I'll begin with the two sequences, because everything after this refers back to them.

The target, a glyoxalase family protein from Streptomyces lincolnensis, possibly one domain of it: MTIRRVVPNIQVASEEGVARSRDFYGLLGFEEVMSMGWVTTLASPANPTAQVSLFTEERTGSVVPDLSVEVEDVDTVYAQVVASGAEVVRELRDEEWGVRRFFVRDPNGRVVNVLTHRPR
The binder as it stood at the start, a minibinder of 63 residues: RSELELYEELLQEAVRYAIDQYLDSAFADDDDEPDEDEIKELLEEAKENSRKNMEKILERLNQ

The predicted pose of the binder on its target:
Amino acid sequence: MTIRRVVPNIQVASEEGVARSRDFYGLLGFEEVMSMGWVTTLASPANPTAQVSLFTEERTGSVVPDLSVEVEDVDTVYAQVVASGAEVVRELRDEEWGVRRFFVRDPNGRVVNVLTHRPR
Amino acid sequence: RSELELYEELLQEAVRYAIDQYLDSAFADDDDEPDEDEIKELLEEAKENSRKNMEKILERLNQ
């Protein structure tokens, strides 16, 4: 059982805030690898699974998980989560872009996106 | 394989994860499900944006 990636999803109020955040995380060694509309993704070139996502408020009303956790075996994790009685916010399903995921609320109220990449 | 080739493979993996994260956020709401054409357009746009950023990173690191 292996966690492959953990990505915090940080909400930022403006495009200017995104620019300042990009500069700040750049001091830590992150580089921008994607910027599309309301999402900017930073990754460590030396350790590319180390990522931070920045979200602007242009996409209001959408539920965005507070963090994403990529696991090797999402079906086993889902069964454990359900057995624990944790609140499932979004049921486990395959998404058309190649991930299999569910959303769960942790004991502190954070929403966690738990996912795996499907083989192609 | 060389350190540069390994580094390039790792960077490509970061880009793949970034595209996945973008799509996860774009369609996090059950009421806002995309059709196949919408997904395809977003994937192509994200790949192009990511390719430009990756080229800049690799140029800098290949020095």

The site on the target was mostly strand: R5, V7 and N9, the run from E31 to M36, then V39, T41, A43, Q51 and S53, with S68, R93, G98, V99, R101, F103, N113, L115, H117 and R118 further along. Loops framed it, carrying W38, P45, A46, P48, T49, the stretch from R59 to P65, R90, E96 and W97. So it offered greasy surface, some charge and plenty of polar edge. The binder was two helices joined by an acidic loop. Structures and outcomes here were all computed, not measured, and an experiment could disagree with any of them.

For the starting binder, the first current lead, the model had no placement on the target that it could trust. Old contacts were therefore unknown at first. Each variant was built on the current lead, so try guessing as we go.

The first variant carried L10E on helix 1, a greasy side chain swapped for an acid, and I57V on helix 2, a slight trim. My note on the pair: predicted binding stayed about where it was. The current lead was kept. The new placement was no more trustworthy than the old, so the contacts offered no explanation.

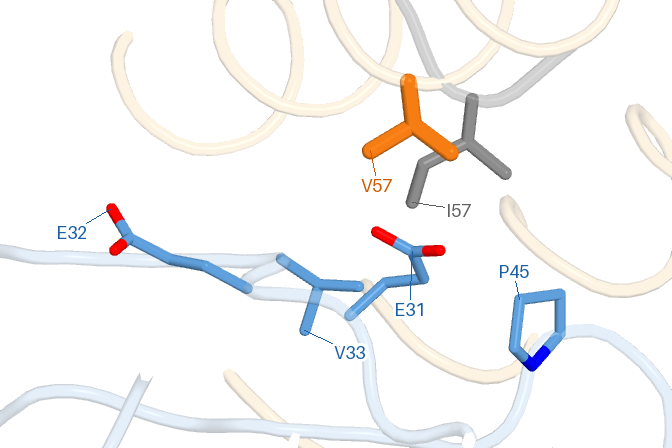
The I57V edit, with the old side chain in gray, the new one in orange, and target residues E31, E32, V33 and P45 in blue. Each close-up shows one of several predicted models, with close polar atoms joined by dashes; the discussion ignores those that don't recur across predictions.

The next variant made four edits: L23K and A26L on helix 1, and E33Y and D35F in the loop. That put a positive charge in place of a leucine, added bulk at an alanine, and turned two acids into aromatics. The check on this set flagged predicted affinity as down, and the current lead stayed. With no dependable placement before or after, the loss couldn't be pinned to any one edit.

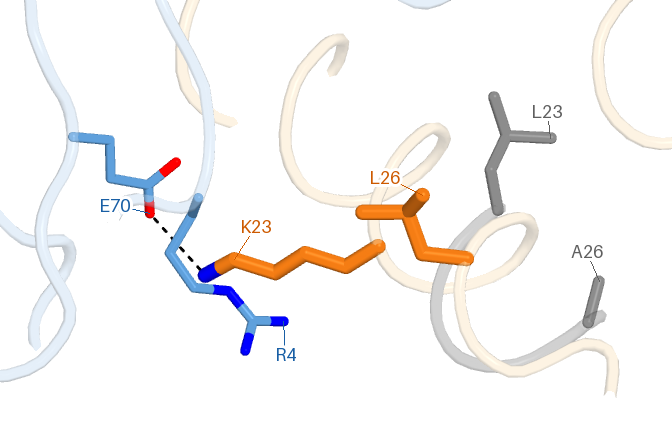
The A26L and L23K edits, with the old binder laid onto the new pose and target residues R4 and E70 drawn.

Then came L10Y, A14W, Y17E and Q21N, all on helix 1. Two positions gained an aromatic ring, one lost its ring for an acid, and one glutamine was shortened. Per the model, binding moved downward relative to the current lead, which was retained. Again there were no reliable contacts to say why.

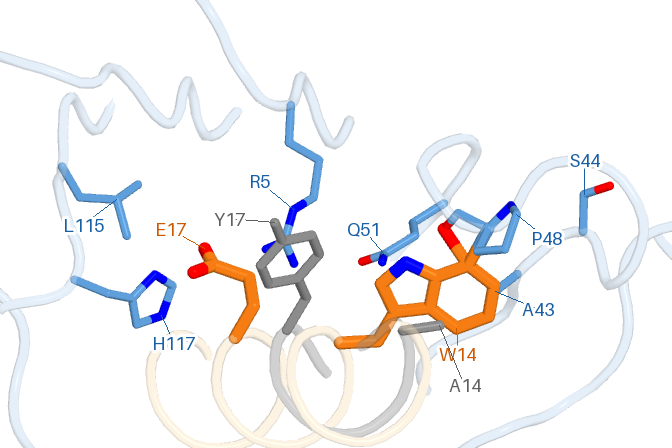
The Y17E and A14W edits, near target residues R5, A43, S44, P48, Q51, L115 and H117.

The following variant paired A14I on helix 1 with E36W at the start of helix 2: a larger greasy side chain for alanine, and a big aromatic for an acid. The pair was expected to weaken the complex with the target, so the current lead stood. The placement remained uncertain, and the reason with it.

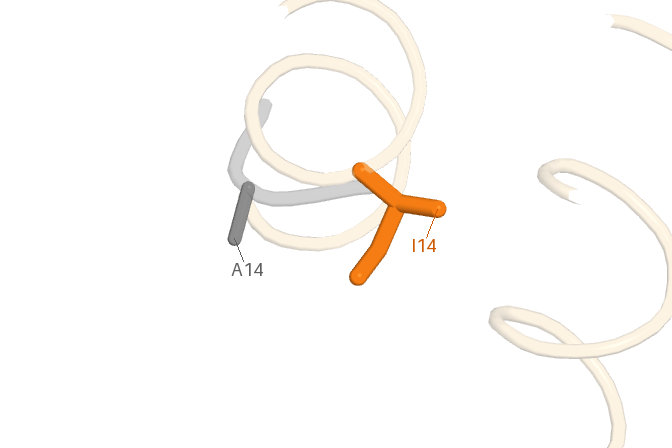
The A14I edit, with the old binder laid onto the new pose and no target residue close enough to draw.

Next were R16A and I19Y on helix 1, F27Y in the loop and I39M on helix 2. R16A removed a positive charge, while the two tyrosines each brought a hydroxyl. In this binder, the set reduced predicted binding, and the lead didn't change. No trusted contacts came out of it either.

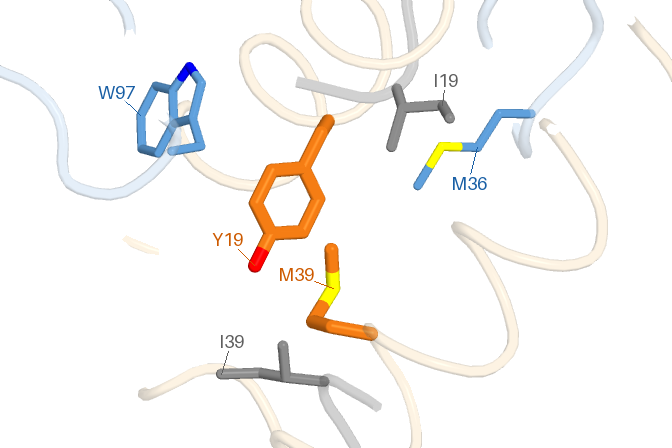
The I39M and I19Y edits, with the old binder laid onto the new pose and target residues M36 and W97 drawn.

The next variant joined Y22F on helix 1, which drops a hydroxyl from the ring, with N49S on helix 2, a smaller polar side chain. What Y22 and N49 had touched was still unknown. My note on this one: predicted binding went up, and the variant became the current lead. It also came with a placement the model trusted. F22 lay against target M34, M36, W38 and V39, and the S49 side chain hydrogen-bonded to the backbone of target S35. A plain ring probably suits that greasy patch, though the two edits weren't separated.

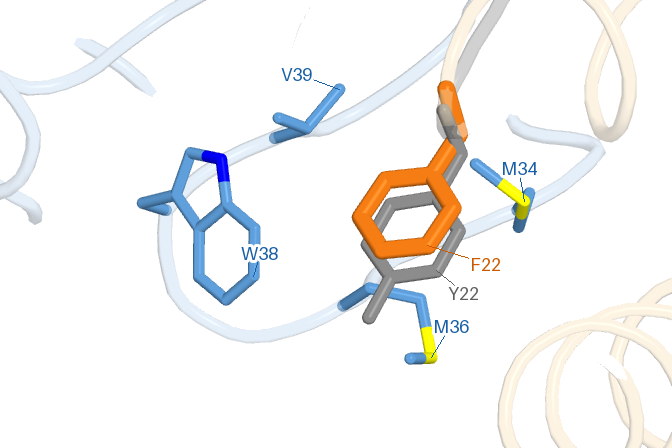
The Y22F edit, beside target residues M34, M36, W38 and V39.

With contacts to read, the next variant took Q21N on helix 1 and N53S on helix 2. Q21 had rested on target V7 and hydrogen-bonded to target N9 and S68. N53 had sat against target E32 and V33. The check flagged predicted affinity as up, and this became the current lead. N21 kept V7 and N9 but exchanged S68 for the target's own S53. The binder's S53 held on to V33 and hydrogen-bonded to E32. Elsewhere, binder D24 formed a salt bridge with target R5, while D20 gave up a hydrogen bond to H117. The shorter polar side chains may have fitted this polar edge better, but the credit is shared.

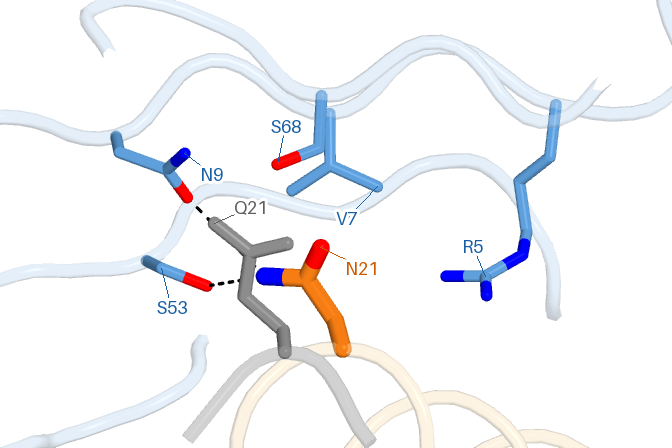
The Q21N edit, near target residues R5, V7, N9, S53 and S68.

Four edits followed: L10N, V15A and Y17W on helix 1, and I39V on helix 2. L10 had leaned on target P48, V15 had only grazed V33, Y17 had covered R5, P48 and T49, and I39 had rested on W97. Per the model, binding moved upward against the current lead, and the variant took its place. N10 now hydrogen-bonded through its side chain to the backbone of target P45, touching P45 and P48 as well. W17 stayed on R5 and T49, A15 still grazed V33, and the binder's V39 stayed on W97. The new polar contact at N10 is a likely contributor, though nothing isolates it.

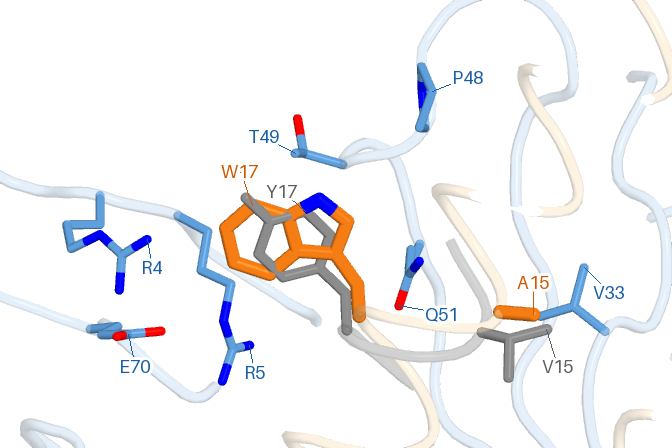
The Y17W and V15A edits, with target residues R4, R5, V33, P48, T49, Q51 and E70.

Now A18F and S25L, both on helix 1. A18 had touched target M34 and T41. S25 had hydrogen-bonded to target N9, S68 and N113 and rested on P65, so S25L put a polar network at stake. The pair was expected to strengthen the complex with the target, and it became the current lead. F18 reached V33, M34, T41, A43 and Q51. L25 lost the hydrogen bonds but lay against N9, V39 and P65. N10 added a hydrogen bond to the backbone of target A46, and R16 came to rest on H117. The larger greasy surface probably outweighed the lost polar contacts.

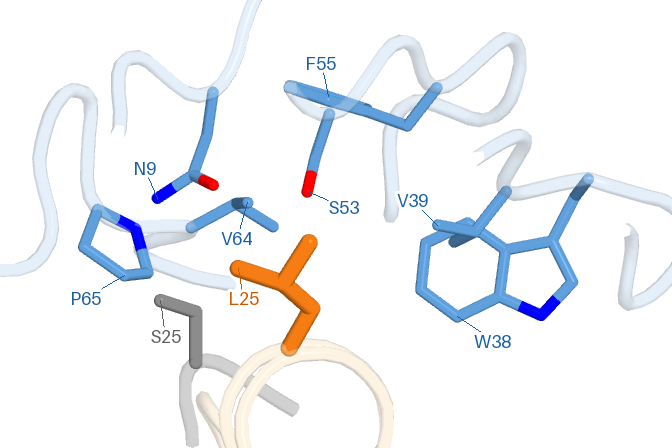
The S25L edit, near target residues N9, W38, V39, S53, F55, V64 and P65.

The next variant had A26V on helix 1, D29E in the loop, and A46M and R60I on helix 2. A26 had given a backbone hydrogen bond to target R59, D29 had sat on S62, the binder's A46 had touched M36, and R60 had held a salt bridge with E31. In this binder, the four together sharply reduced predicted binding, so the current lead was kept. The trusted placement disappeared, and new contacts couldn't be read. Isoleucine can't replace arginine's charge, which may be part of the loss.

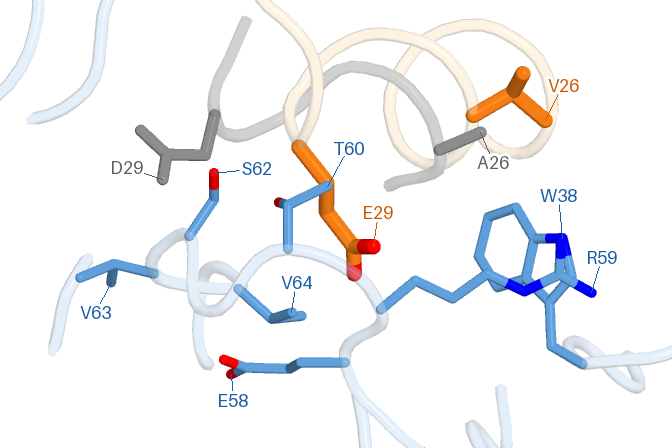
The D29E and A26V edits, near target residues W38, E58, R59, T60, S62, V63 and V64.

Then R16Y, I19L and D20L on helix 1, with S50T on helix 2. R16 had rested on target H117. D20 had touched W97, V99 and H117 and hydrogen-bonded to H117. I19 had grazed M34, and S50 had grazed V33 and M34. My note: predicted binding went down by a wide margin, and the lead held. Y16 now only skimmed W97. L20 kept its three neighbors but lost the hydrogen bond, as a greasy side chain would. T50 did gain a hydrogen bond to the backbone of V33, and L19 still grazed M34.

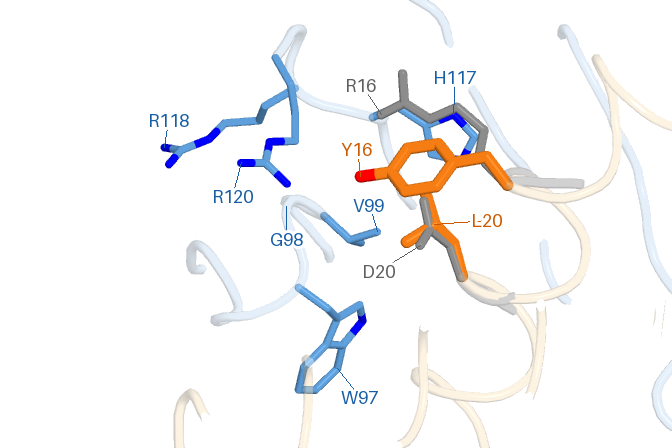
The D20L and R16Y edits, near target residues W97, G98, V99, H117, R118 and R120.

The next pair was Y7R and F18A, both on helix 1. Y7 had lain against target P45 and A46, and F18 had covered V33, M34, T41, A43 and Q51. The check flagged predicted affinity as down, and the current lead stayed. R7 kept only P45, and A18 kept only M34 and T41. Losing the ring at 18 cost contact surface, a plausible part of the drop, although Y7R came with it.

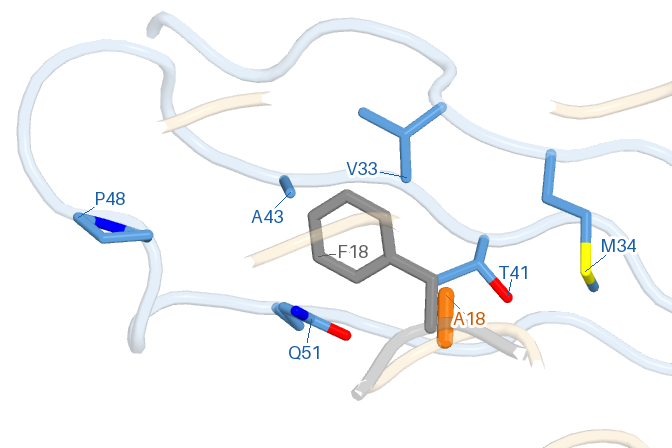
The F18A edit, near target residues V33, M34, T41, A43, P48 and Q51.

Y7R came up again, this time with R60K on helix 2. Y7 had the same two neighbors, P45 and A46, and R60 its salt bridge with E31. Per the model, binding moved far downward, and the lead was unchanged. Yet R7 still touched both P45 and A46, and K60 still bridged to E31. What vanished was N10's pair of hydrogen bonds to the backbone of P45 and A46, which may account for some of the loss.

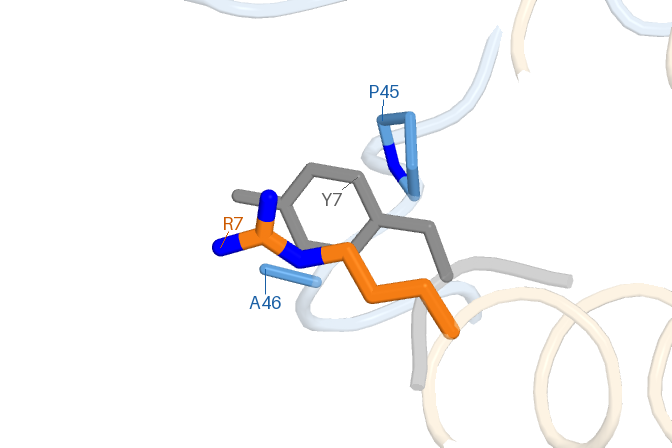
The Y7R edit, beside target residues P45 and A46.

On helix 2, E36A and M54I came together. E36 had sat near target E96, two negative charges close to each other, and M54 had made no lasting contact. The pair was expected to weaken the complex with the target considerably, so the lead stayed. A36 did remove the like charge, and I54 just reached V33. But Y7 lost A46, N10 lost its hydrogen bond to the A46 backbone, and R16 lost H117. The direct contacts of the two edits don't explain so large a drop.

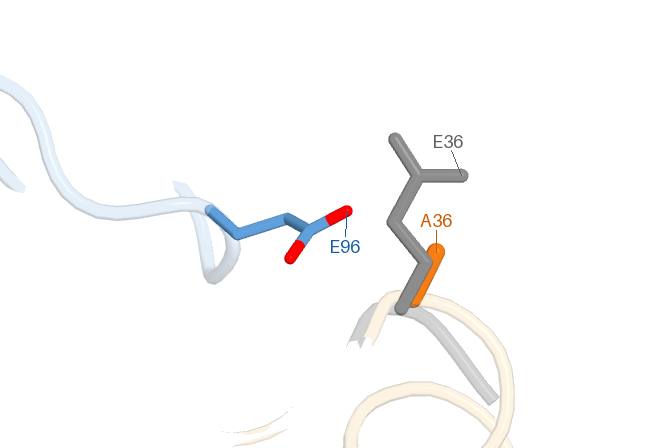
The E36A edit, with target residue E96.

Y7R appeared once more, now beside K40R on helix 2. Y7 still rested on P45 and A46, while K40 had no steady partner on the target. In this binder, the pair reduced predicted binding, and the current lead was kept. R7 touched the same two residues, R40 still touched nothing steadily, and F18 and S50 even picked up contacts, with P48 and M34. The contacts don't account for the loss.

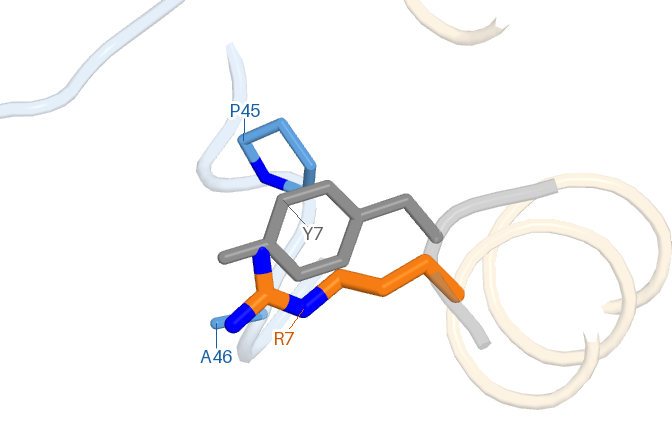
The Y7R edit made alongside K40R, beside target residues P45 and A46.

Four edits next: F18I, N21S and F22L on helix 1, and D32S in the loop. F18 had its five neighbors, V33, M34, T41, A43 and Q51. N21 had hydrogen-bonded to target N9, S53 and S68, F22 had covered M34, M36, W38 and V39, and D32 had grazed R93. My note: predicted binding went down, and by a lot, so the lead remained. I18 lost M34 and A43. S21 traded its three partners for one hydrogen bond, to R5. L22 kept all four neighbors, and S32 lost R93. The shorter side chain at 21 probably couldn't serve the same polar partners.

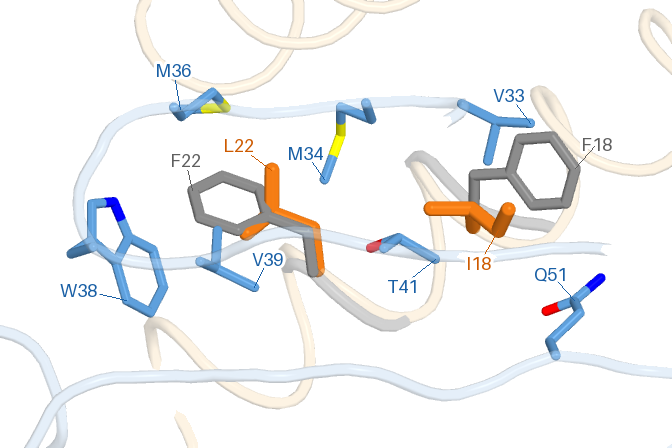
The F18I and F22L edits, near target residues V33, M34, M36, W38, V39, T41 and Q51.

Then Y7W on helix 1, E33W in the loop, and S53I and I57F on helix 2. Y7 had held P45 and A46, E33 had grazed R93, the binder's S53 had rested on V33, and I57 on E31. The check flagged predicted affinity as far down, and the current lead stood. The model no longer gave a placement it could trust, so there were no new contacts to compare. All four edits added bulk, and crowding is one possible reason.

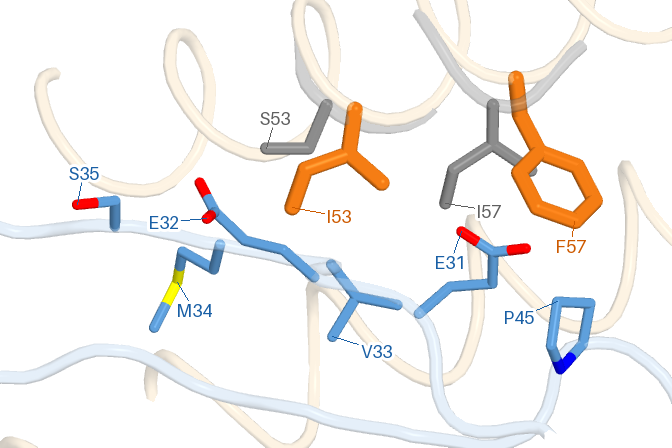
The S53I and I57F edits, with the variant laid onto the earlier design's pose and target residues E31, E32, V33, M34, S35 and P45 drawn.

The next variant held Y7A on helix 1, A28L in the loop, and E45Q and I57E on helix 2. Y7 had covered P45 and A46. A28 had given a backbone hydrogen bond to target R90 and touched F103, E45 had touched M36, and I57 had sat on E31. Per the model, binding moved far downward relative to the current lead, which was kept. The trusted placement was lost again. I57E would set an acid near the acidic E31, a likely handicap, but three other edits came with it.

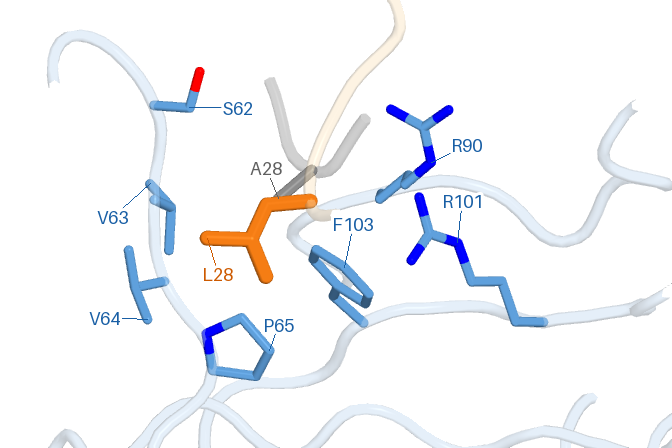
The A28L edit, near target residues S62, V63, V64, P65, R90, R101 and F103.

Finally, W17K on helix 1 joined A46I on helix 2. W17 had covered target R5, P48 and T49, and the binder's A46 had touched M36. The pair was expected to weaken the complex with the target severely, and the lead survived. No reliable placement remained. Lysine gives up the aromatic surface and brings a positive charge near R5, which may have hurt.

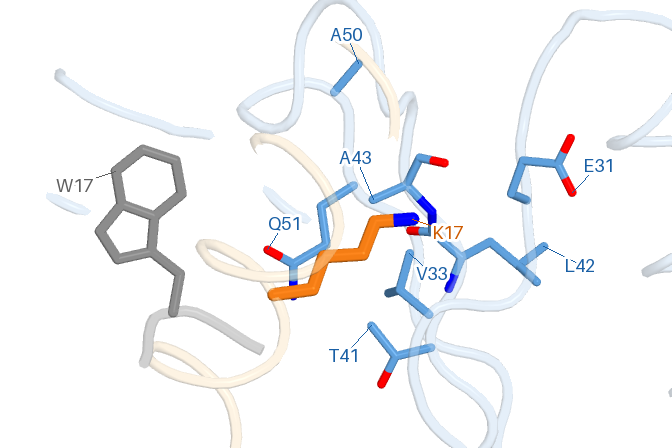
The W17K edit, with the variant laid onto the earlier design's pose and target residues E31, V33, T41, L42, A43, A50 and Q51 drawn.

That closed the series. The overall best was the variant that introduced A18F and S25L, carrying the earlier accepted edits too, and it was predicted to be far better than the start.

The best design: RSELELYEENLQEAARWFIDNFLDLAFADDDDEPDEDEVKELLEEAKESSRKSMEKILERLNQ

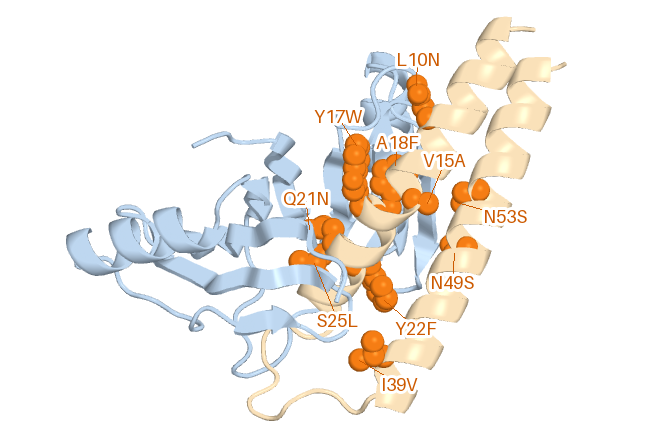
The whole final complex, with the target in pale blue, the binder in pale orange, and side chains that differ from the start as orange spheres.

So what does this target want? No edit was ever tested alone, so take these as what the predictions favor.

Helix 1 carries most of the interface. The predictions favor aromatics at 17, 18 and 22. Tryptophan at 17 covers R5, P48 and T49, and variants with glutamate or lysine there fared worse. Phenylalanine at 18 spans V33 to Q51, and alanine and isoleucine both came with losses. Phenylalanine at 22 suits the greasy patch from M34 to V39. Leucine kept those contacts in a variant that still fell, so its own effect is unclear.

Between them, polar side chains matter. Asparagine at 10 reaches the backbone of P45 and A46, asparagine at 21 serves N9, S53 and S68, and aspartate at 20 meets H117. Aspartate at 24, never edited, bridges to R101. Leucine at 25 gives greasy cover over V39 and P65. Tyrosine at 7 and arginine at 16 are worth keeping, since every variant that changed either one fell.

On helix 2, small serines at 49 and 53 fit close to the strand, and arginine at 60 pairs with E31. Lysine kept that pairing, yet its variant still dropped. At 57, valine came with no real change, while phenylalanine and glutamate came with large losses.

What to avoid, with the same caution: bulk at the small positions 14, 26 and 46, acid near E31, and trading away the rings or the polar contacts of helix 1. The like charges at E36 and E96 look like an obvious repair, but the one variant that removed them fell, so that question stays open.